Redesigning a nanobody against a Roseovarius DUF6916 protein

The nanobody covered a surface of the Roseovarius DUF6916 domain-containing protein built mostly from β-strands and bordered by loops, with acidic, polar and aromatic side chains close together. Nothing was measured experimentally: all structures and binding effects were predicted by computation.

Target sequence: MKLTAALFEPHVGEDIIVHLDDGTPFPLKLENVNRATGPTAQGPDTDAADCTVFSLGLAGPPQPVIKALTYPMTLPGHDPIHLFISPHAQDDDATYYNIAVT

Starting nanobody, numbered sequentially rather than by an antibody scheme: QVQLVESGGGLVQAGGSLRLSCGASGTDFIFNRMGWYRQASGKQRELVASIYTRGSTDYADSVKGRFTISRDNAKNTVYLQMNSLKPEDTAVYYCKAHYYGIFGVDIYWGQGTQVTVSS

Predicted structure:
């Protein structure tokens, strides 16, 4: 199954469950989907339906901070997928993560 | 320079209503998430409600059914309608906004507005 931005966009505001190495479910809030534009997108046509180059912005609790790794993740209503996630920023209320899909 | 400015706080009797507003200036972009947080004296700051550009919302359990968050993207403004207020809603209410740009997330806070609910 090909991952597209359109798969994630309806789920902005919902949790994506990251499954940690010990099996612990770790909910992160999906806050944004940024679509890539230009020639590195899937072909010269970057129409909404087929965008396969994008990033996800997510927020979780301020602690613990999960390490930059590939984890199994569950989007509600979909089979588990494996994505690389990294922490990008933190404030007193949250740690913010990025997932880049290329 | 981006600024968030809250208004609408004040003193109200229990059972009453208030409407908070938070307007953004110094920017043309639309925030991906806007929300309200509150901090009562001696307590940790807690999320009250949040809203995304697509209109999805999330609420703390303690305010569900009483508070409603909404946004007006044309005015770059978020609102919190607070009904059936209780003394335990007394706190400083802060507006927070998230913008996900090319280089990551930018986080903005307002200065806060006091809400006091008398019994």
């Amino acid at each position: 199954m090909k991952l597209t931005a359109a798969l994630f966009e309806p789920h902005v505001g919902e949790d994506i469950i990251v499954h940690l190495d010990d099996g612990t479910p770790f909910p992160l809030k999906l806050e944004n989907v940024n679509r890539a534009t230009g020639p590195t997108a899937q072909g010269p046509d970057t129409d909404a339906a087929d965008c396969t180059v994008f990033s996800l912005g997510l927020a979780g609790p301020p602690q613990p901070v999960i390490k930059a790794l590939t984890y199994p993740m569950t989007l509600p209503g979909h089979d588990p997928i494996h994505l690389f996630i990294s922490p990008h920023a933190q404030d007193d209320d949250a740690t913010y993560y990025n997932i880049a899909v290329t | 320079q981006v600024q968030l400015v809250e208004s609408g706080g004040g003193l109200v009797q229990a059972g009453g209503s208030l409407r908070l507003s938070c307007g953004a200036s110094g920017t043309d972009f639309i925030f991906n998430r806007m929300g309200w947080y509150r901090q009562a004296s001696g307590k940790q700051r807690e999320l009250v409600a949040s809203i995304y550009t697509r209109g999805s919302t999330d609420y703390a359990d303690s305010v569900k059914g009483r508070f409603t968050i909404s946004r007006d993207n044309a005015k770059n403004t978020v609102y919190l309608q607070m009904n059936s207020l209780k003394p335990e809603d007394t706190a400083v209410y802060y507006c927070k906004a998230h913008y996900y740009g090319i280089f990551g997330v930018d986080i903005y806070w307002g200065q806060g507005t006091q809400v006091t609910v008398s019994s």

In the starting model, the binder's R33, Y52, H98 and Y100 surrounded target E31, while its H98, V105 and I107 lay against target Y96. Every mutation below was made in the binder, on the running best, which was initially this design.

1. Y100→T + V105→S was predicted to bind much worse. In CDR3, Y100 had hydrogen-bonded to target E31 and rested against target N32 and G57, while V105 met target Y96. The mutant could not be placed reliably, possibly because the small polar replacements offered too little surface to bury.

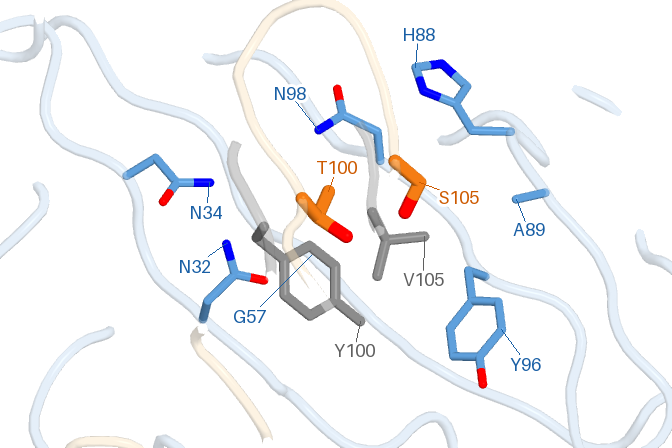
Y100→T + V105→S near target N32, G57 and Y96, with old side chains gray, new ones orange and target residues blue. Dashes in these pictures mark polar contacts in a single prediction; the discussion ignores those that don't recur across predictions.

2. R54→S + D58→M + Y100→R was a far poorer predicted binder. In CDR2, R54 had hydrogen-bonded to the backbone of target E9, and D58 had formed a salt bridge with target K29. Both charges were removed along with the Y100 ring, and no dependable complex emerged to show which loss mattered.

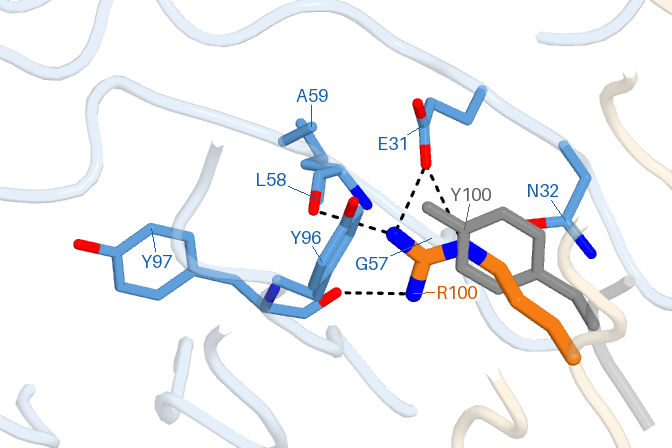
Y100→R beside target E31, N32 and G57.

3. With V105→W + I107→M, computed binding went down sharply. Both original CDR3 side chains had leaned on target Y96. The mutant had no convincing binding position, perhaps because a bulky indole and a flexible methionine fitted that ring less well than compact, branched side chains.

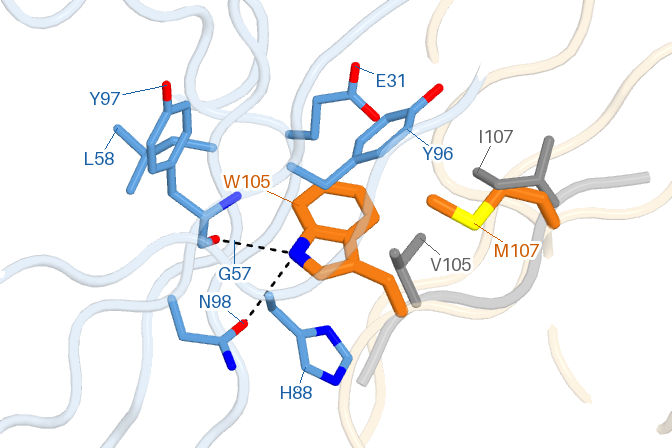
V105→W + I107→M near target H88, Y96 and N98.

4. K96→Y + Y100→H was expected to reduce affinity greatly. K96, in CDR3, had paired with target D91 and hydrogen-bonded to target Y96. Tyrosine could not supply that charge, and histidine offered a smaller ring at position 100, but the model was too uncertain to reveal new contacts.

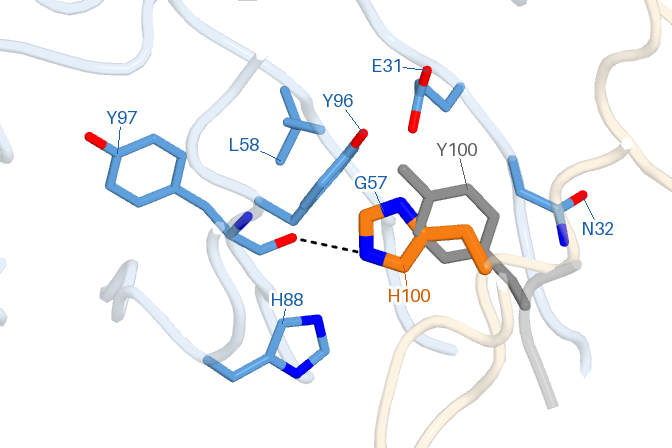
Y100→H beside target E31, N32 and G57.

5. Y100→T + I107→V was predicted to be very harmful. It removed the ring beside target E31 and shortened a side chain touching target Y96, leaving no trustworthy arrangement of the complex. The recurring losses suggested that Y100 mattered, although it had never been changed alone.

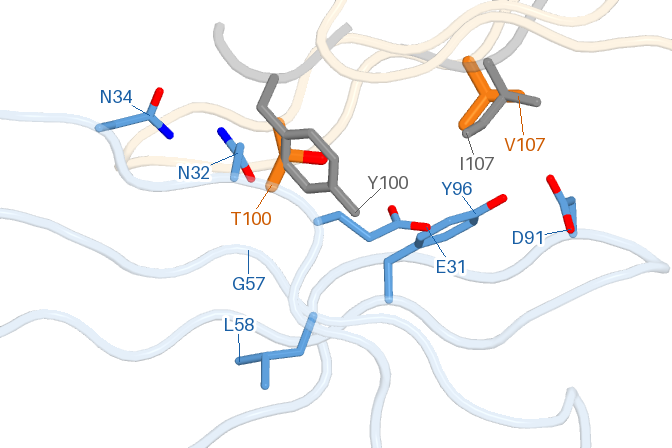
Y100→T + I107→V near target E31, N32 and Y96.

6. Y52→A + D58→S was predicted to bind worse. In CDR2, Y52 had covered target V12, G13 and E31, and D58 had paired with target K29. Neither small replacement kept a stable contact. The neighbouring S56 also lost its bond to the target V12 backbone, and gains around target D93 and Y96 apparently did not compensate.

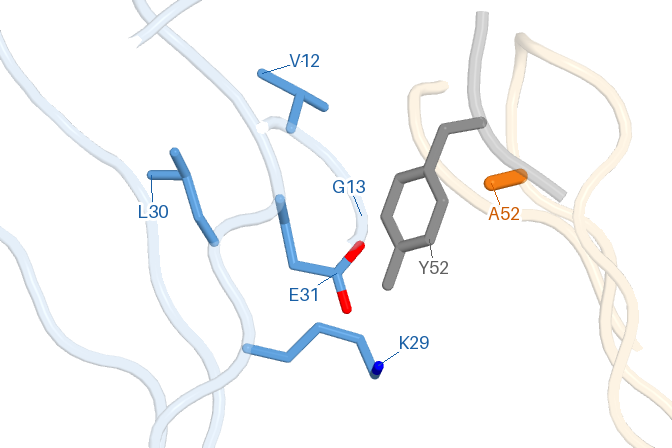
Y52→A facing target V12, G13 and E31.

7. Computed binding went down with Y52→H + G101→R. H52 exchanged the tyrosine's packing for a hydrogen bond to the backbone of target E31. In CDR3, R101 bonded through its backbone to target N34, which glycine had only grazed. Binder H98 and S56 lost hydrogen bonds to target E31 and V12, respectively, which may have helped outweigh these gains.

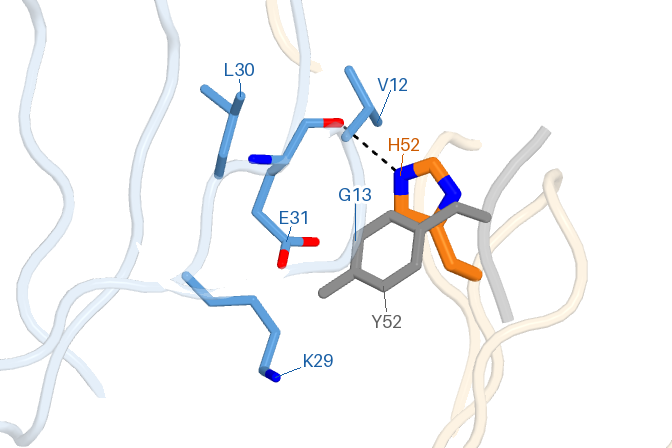
Y52→H facing target V12, G13 and E31.

8. R54→N + F103→I was expected to enhance affinity and became the running best. N54 hydrogen-bonded to the target backbone at V12 instead of E9, while S56 gave up its bond there. In CDR3, I103 made a backbone hydrogen bond to target H88, where phenylalanine had lacked a lasting contact, and K96 added a salt bridge to target D93. Either mutation could have driven the gain.

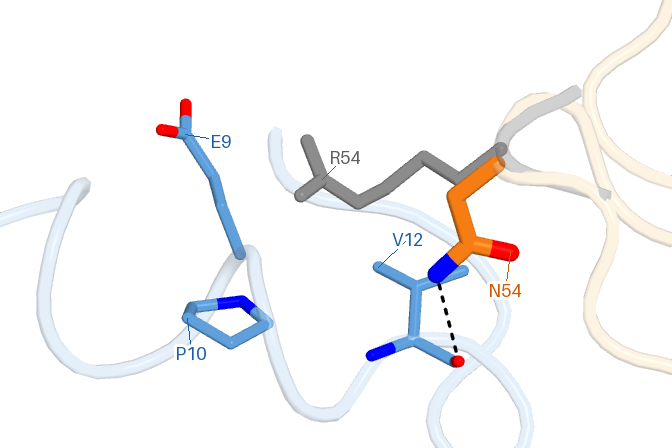
R54→N near target E9, P10 and V12.

9. R33→N + D58→Q was a poorer predicted binder than the new running best. R33, in CDR1, and D58 had formed salt bridges with target E31 and K29, respectively. N33 scarcely reached its partner, and Q58 merely rested against the lysine, suggesting that neutral amides were weak substitutes for complementary charges.

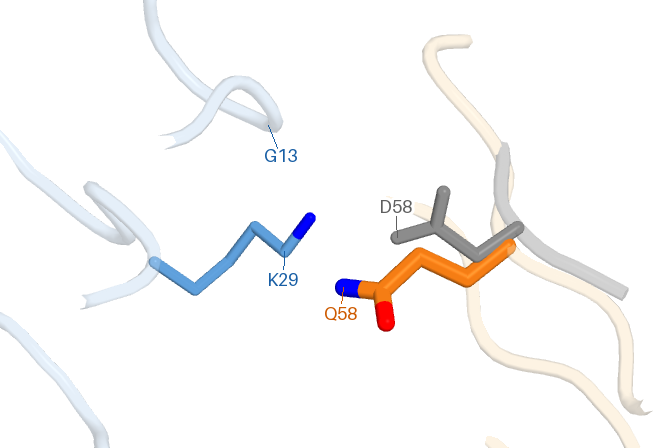
D58→Q near target G13 and K29.

10. H98→Y + G101→L was predicted to be harmful. In CDR3, Y98 still touched target Y96 but lacked the histidine's hydrogen bonds to that residue and to target E31. L101 kept the backbone bond to target N34 that glycine now made. The larger ring at position 98 may have been an awkward fit.

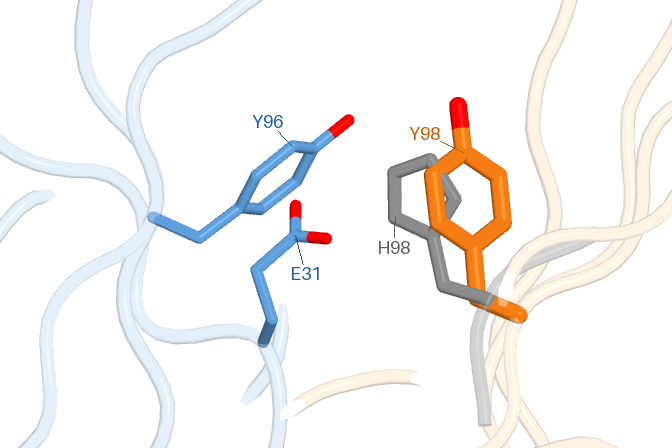
H98→Y beside target E31 and Y96.

11. S56→D + K96→R + G101→I was predicted to bind much worse. D56 lost the serine's faint contact with target V12 and G13, while I101 preserved the backbone bond to target N34. R96 held target D91 and Y96 but not D93, and binder H98 lost its hydrogen bond to target Y96. Conserving the positive charge had not conserved the whole network.

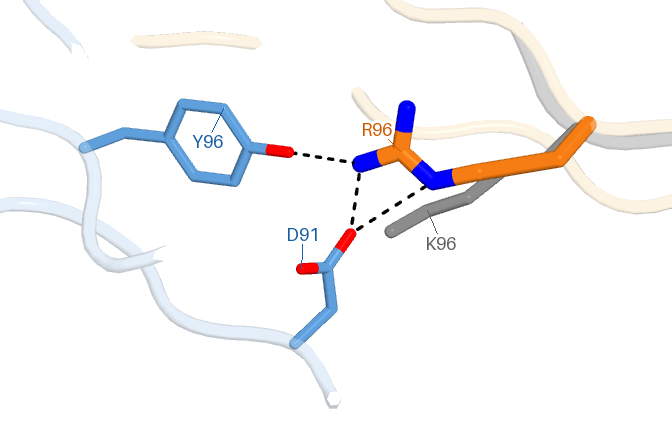
K96→R near target D91 and Y96, with the old binder superimposed on the new pose.

12. Computed binding fell steeply with Y52→A + V105→G + I107→R. Y52 had spanned target V12, G13, K29 and E31, V105 had touched target H88 and Y96, and I107 had also met target Y96. No reliable complex was found, plausibly because nonpolar packing was stripped from two loops at once.

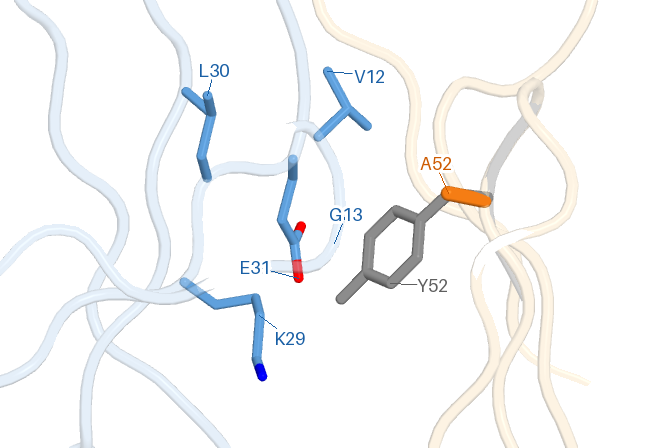
Y52→A near target V12, G13 and E31, with the mutant superimposed on the earlier design's pose.

13. K96→H + G101→H was expected to reduce affinity. H101 retained the backbone bond to target N34, but H96 kept none of the lysine's links to target D91, D93 and Y96. Histidine, shorter and mostly uncharged, was probably a poor match for this acidic patch.

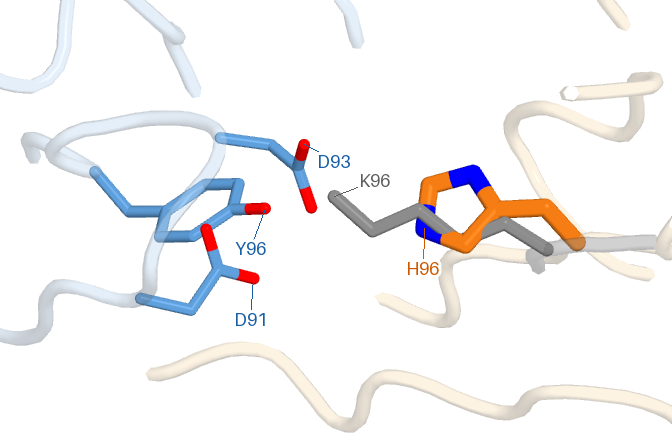
K96→H near target D91, D93 and Y96.

14. G101→L + I102→F was predicted to be helpful, and both mutations joined the running best. In CDR3, I102 had offered only a backbone hydrogen bond to target S55. F102 kept it, added another to target N98, and settled against target N34, A36, F54 and S55. L101 retained its backbone bond to target N34, and Y100 regained its own. The new aromatic packing was the likeliest explanation, though it was not tested separately.

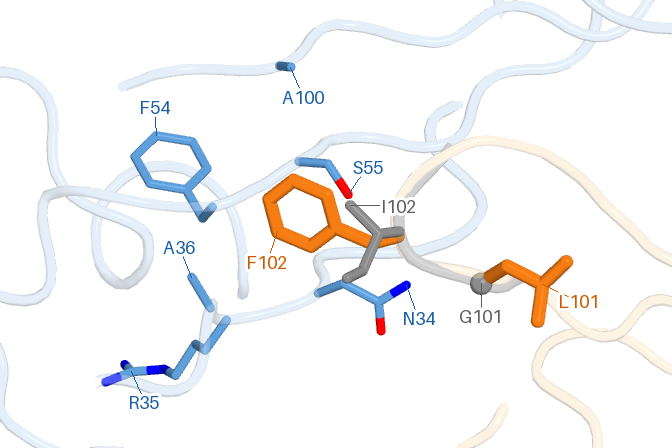
G101→L + I102→F beside target N34, A36, F54 and S55.

15. Y52→G + S56→N + I103→F was a poorer predicted binder. Glycine abandoned the tyrosine's contacts with target V12, G13 and E31, and N56, like the serine, only brushed the surface. F103 touched target A100, whereas isoleucine had by then rested on target N98. Framework residues R45 and W109 also let go of target D93, and new CDR3 contacts seemingly fell short of replacing these losses.

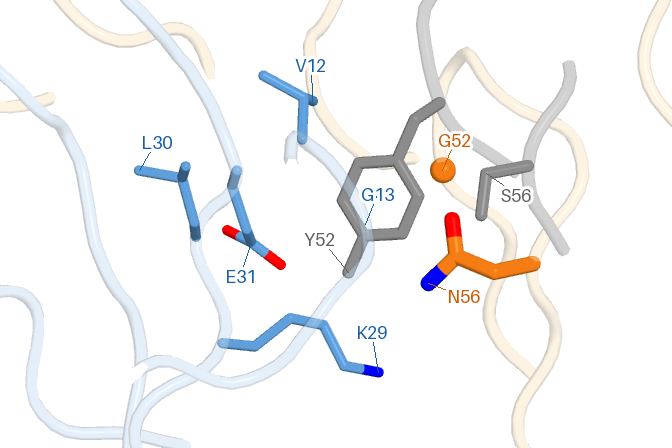
Y52→G + S56→N facing target V12, G13, K29 and E31.

16. N32→D + I103→V was predicted to bind worse. In CDR1, D32 kept the asparagine's hydrogen bond and packing with target N32, and V103 still met target N98. Binder Y100 even gained a bond to the backbone of target L58, so the contacts did not explain the decline.

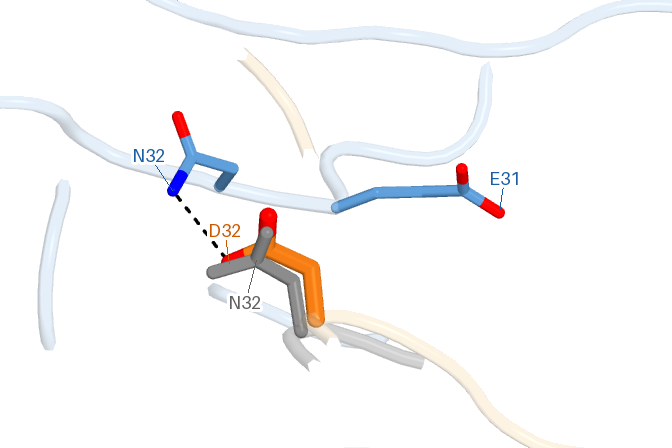
Binder N32→D beside target E31 and N32.

17. Y52→P + Y100→F was expected to reduce affinity greatly. Both tyrosines had hydrogen-bonded to target E31, and neither replacement did. F100 spread its packing to target L58 and Y96, but P52 made no persistent contact, and the salt bridges from binder D58 to target K29 and from binder R45 to target D93 disappeared. Proline may have distorted CDR2, compounding the loss of the Y100 hydroxyl.

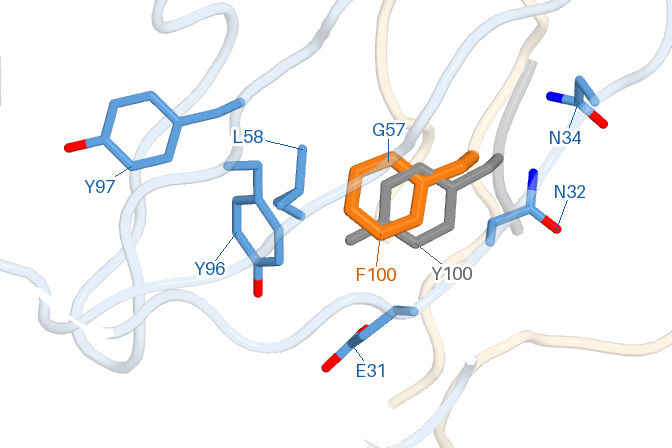
Y100→F among target E31, N32, G57, L58 and Y96.

18. With N32→D + Y52→L + H98→V, computed binding went up, and the mutant became the running best. D32 retained the contacts with target N32. L52 lay against target E31 alone and V98 against target Y96, both without their predecessors' hydrogen bonds. Binder R33 gained a salt bridge to target D93, which R45 released, and also bonded to and rested on target Y96. The smaller valine may have made room for R33, but no mutation could be credited individually.

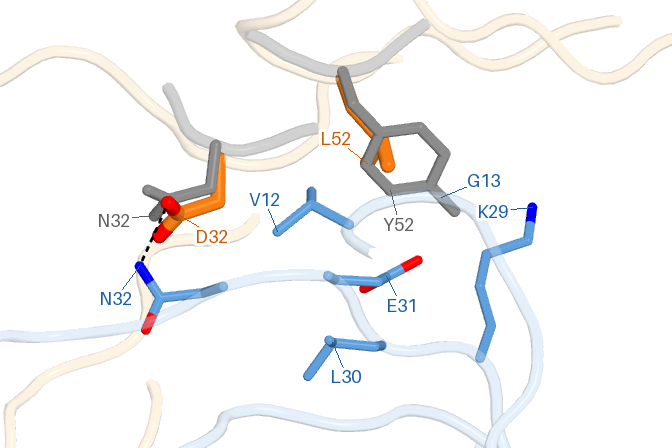
Binder N32→D + Y52→L near target V12, G13, E31 and N32.

The overall best design carried N32→D + Y52→L + R54→N + H98→V + G101→L + I102→F + F103→I. It was predicted to bind far better than the start, with a confidently modelled interface.

Final sequence: QVQLVESGGGLVQAGGSLRLSCGASGTDFIFDRMGWYRQASGKQRELVASILTNGSTDYADSVKGRFTISRDNAKNTVYLQMNSLKPEDTAVYYCKAVYYLFIGVDIYWGQGTQVTVSS

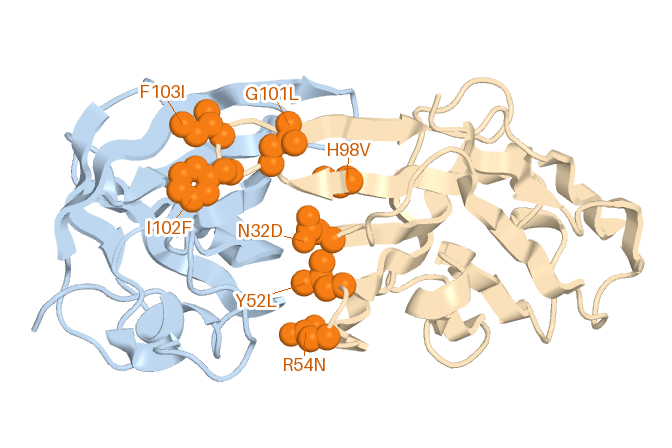
The whole final complex, with the target pale blue, the binder pale orange and side chains that differ from the start as orange spheres.

Against this target, the predictions favored complementary charges: binder R33 and K96 facing the target's acidic E31, D91 and D93, and binder D58 opposite target K29. Framework Y37, R45 and W109 also engaged the target's acidic stretch from D91 to D93. In CDR3, they favored tyrosine at 100 beside target E31, phenylalanine at 102 against target A36 and F54, and branched aliphatic residues at 98, 105 and 107 around target Y96. Binder position 101 bonded through its backbone, and asparagine at 54 reached the backbone of target V12.

Mutants that replaced binder Y100 or K96, neutralized R33 or D58, or altered V105 or I107 were all poorer predicted binders. Position 52 accommodated tyrosine or leucine, whereas alanine, glycine, histidine and proline appeared only in poorer mutants, as did tyrosine at 98. The predictions favored avoiding these changes, with the caution that each was judged alongside other mutations.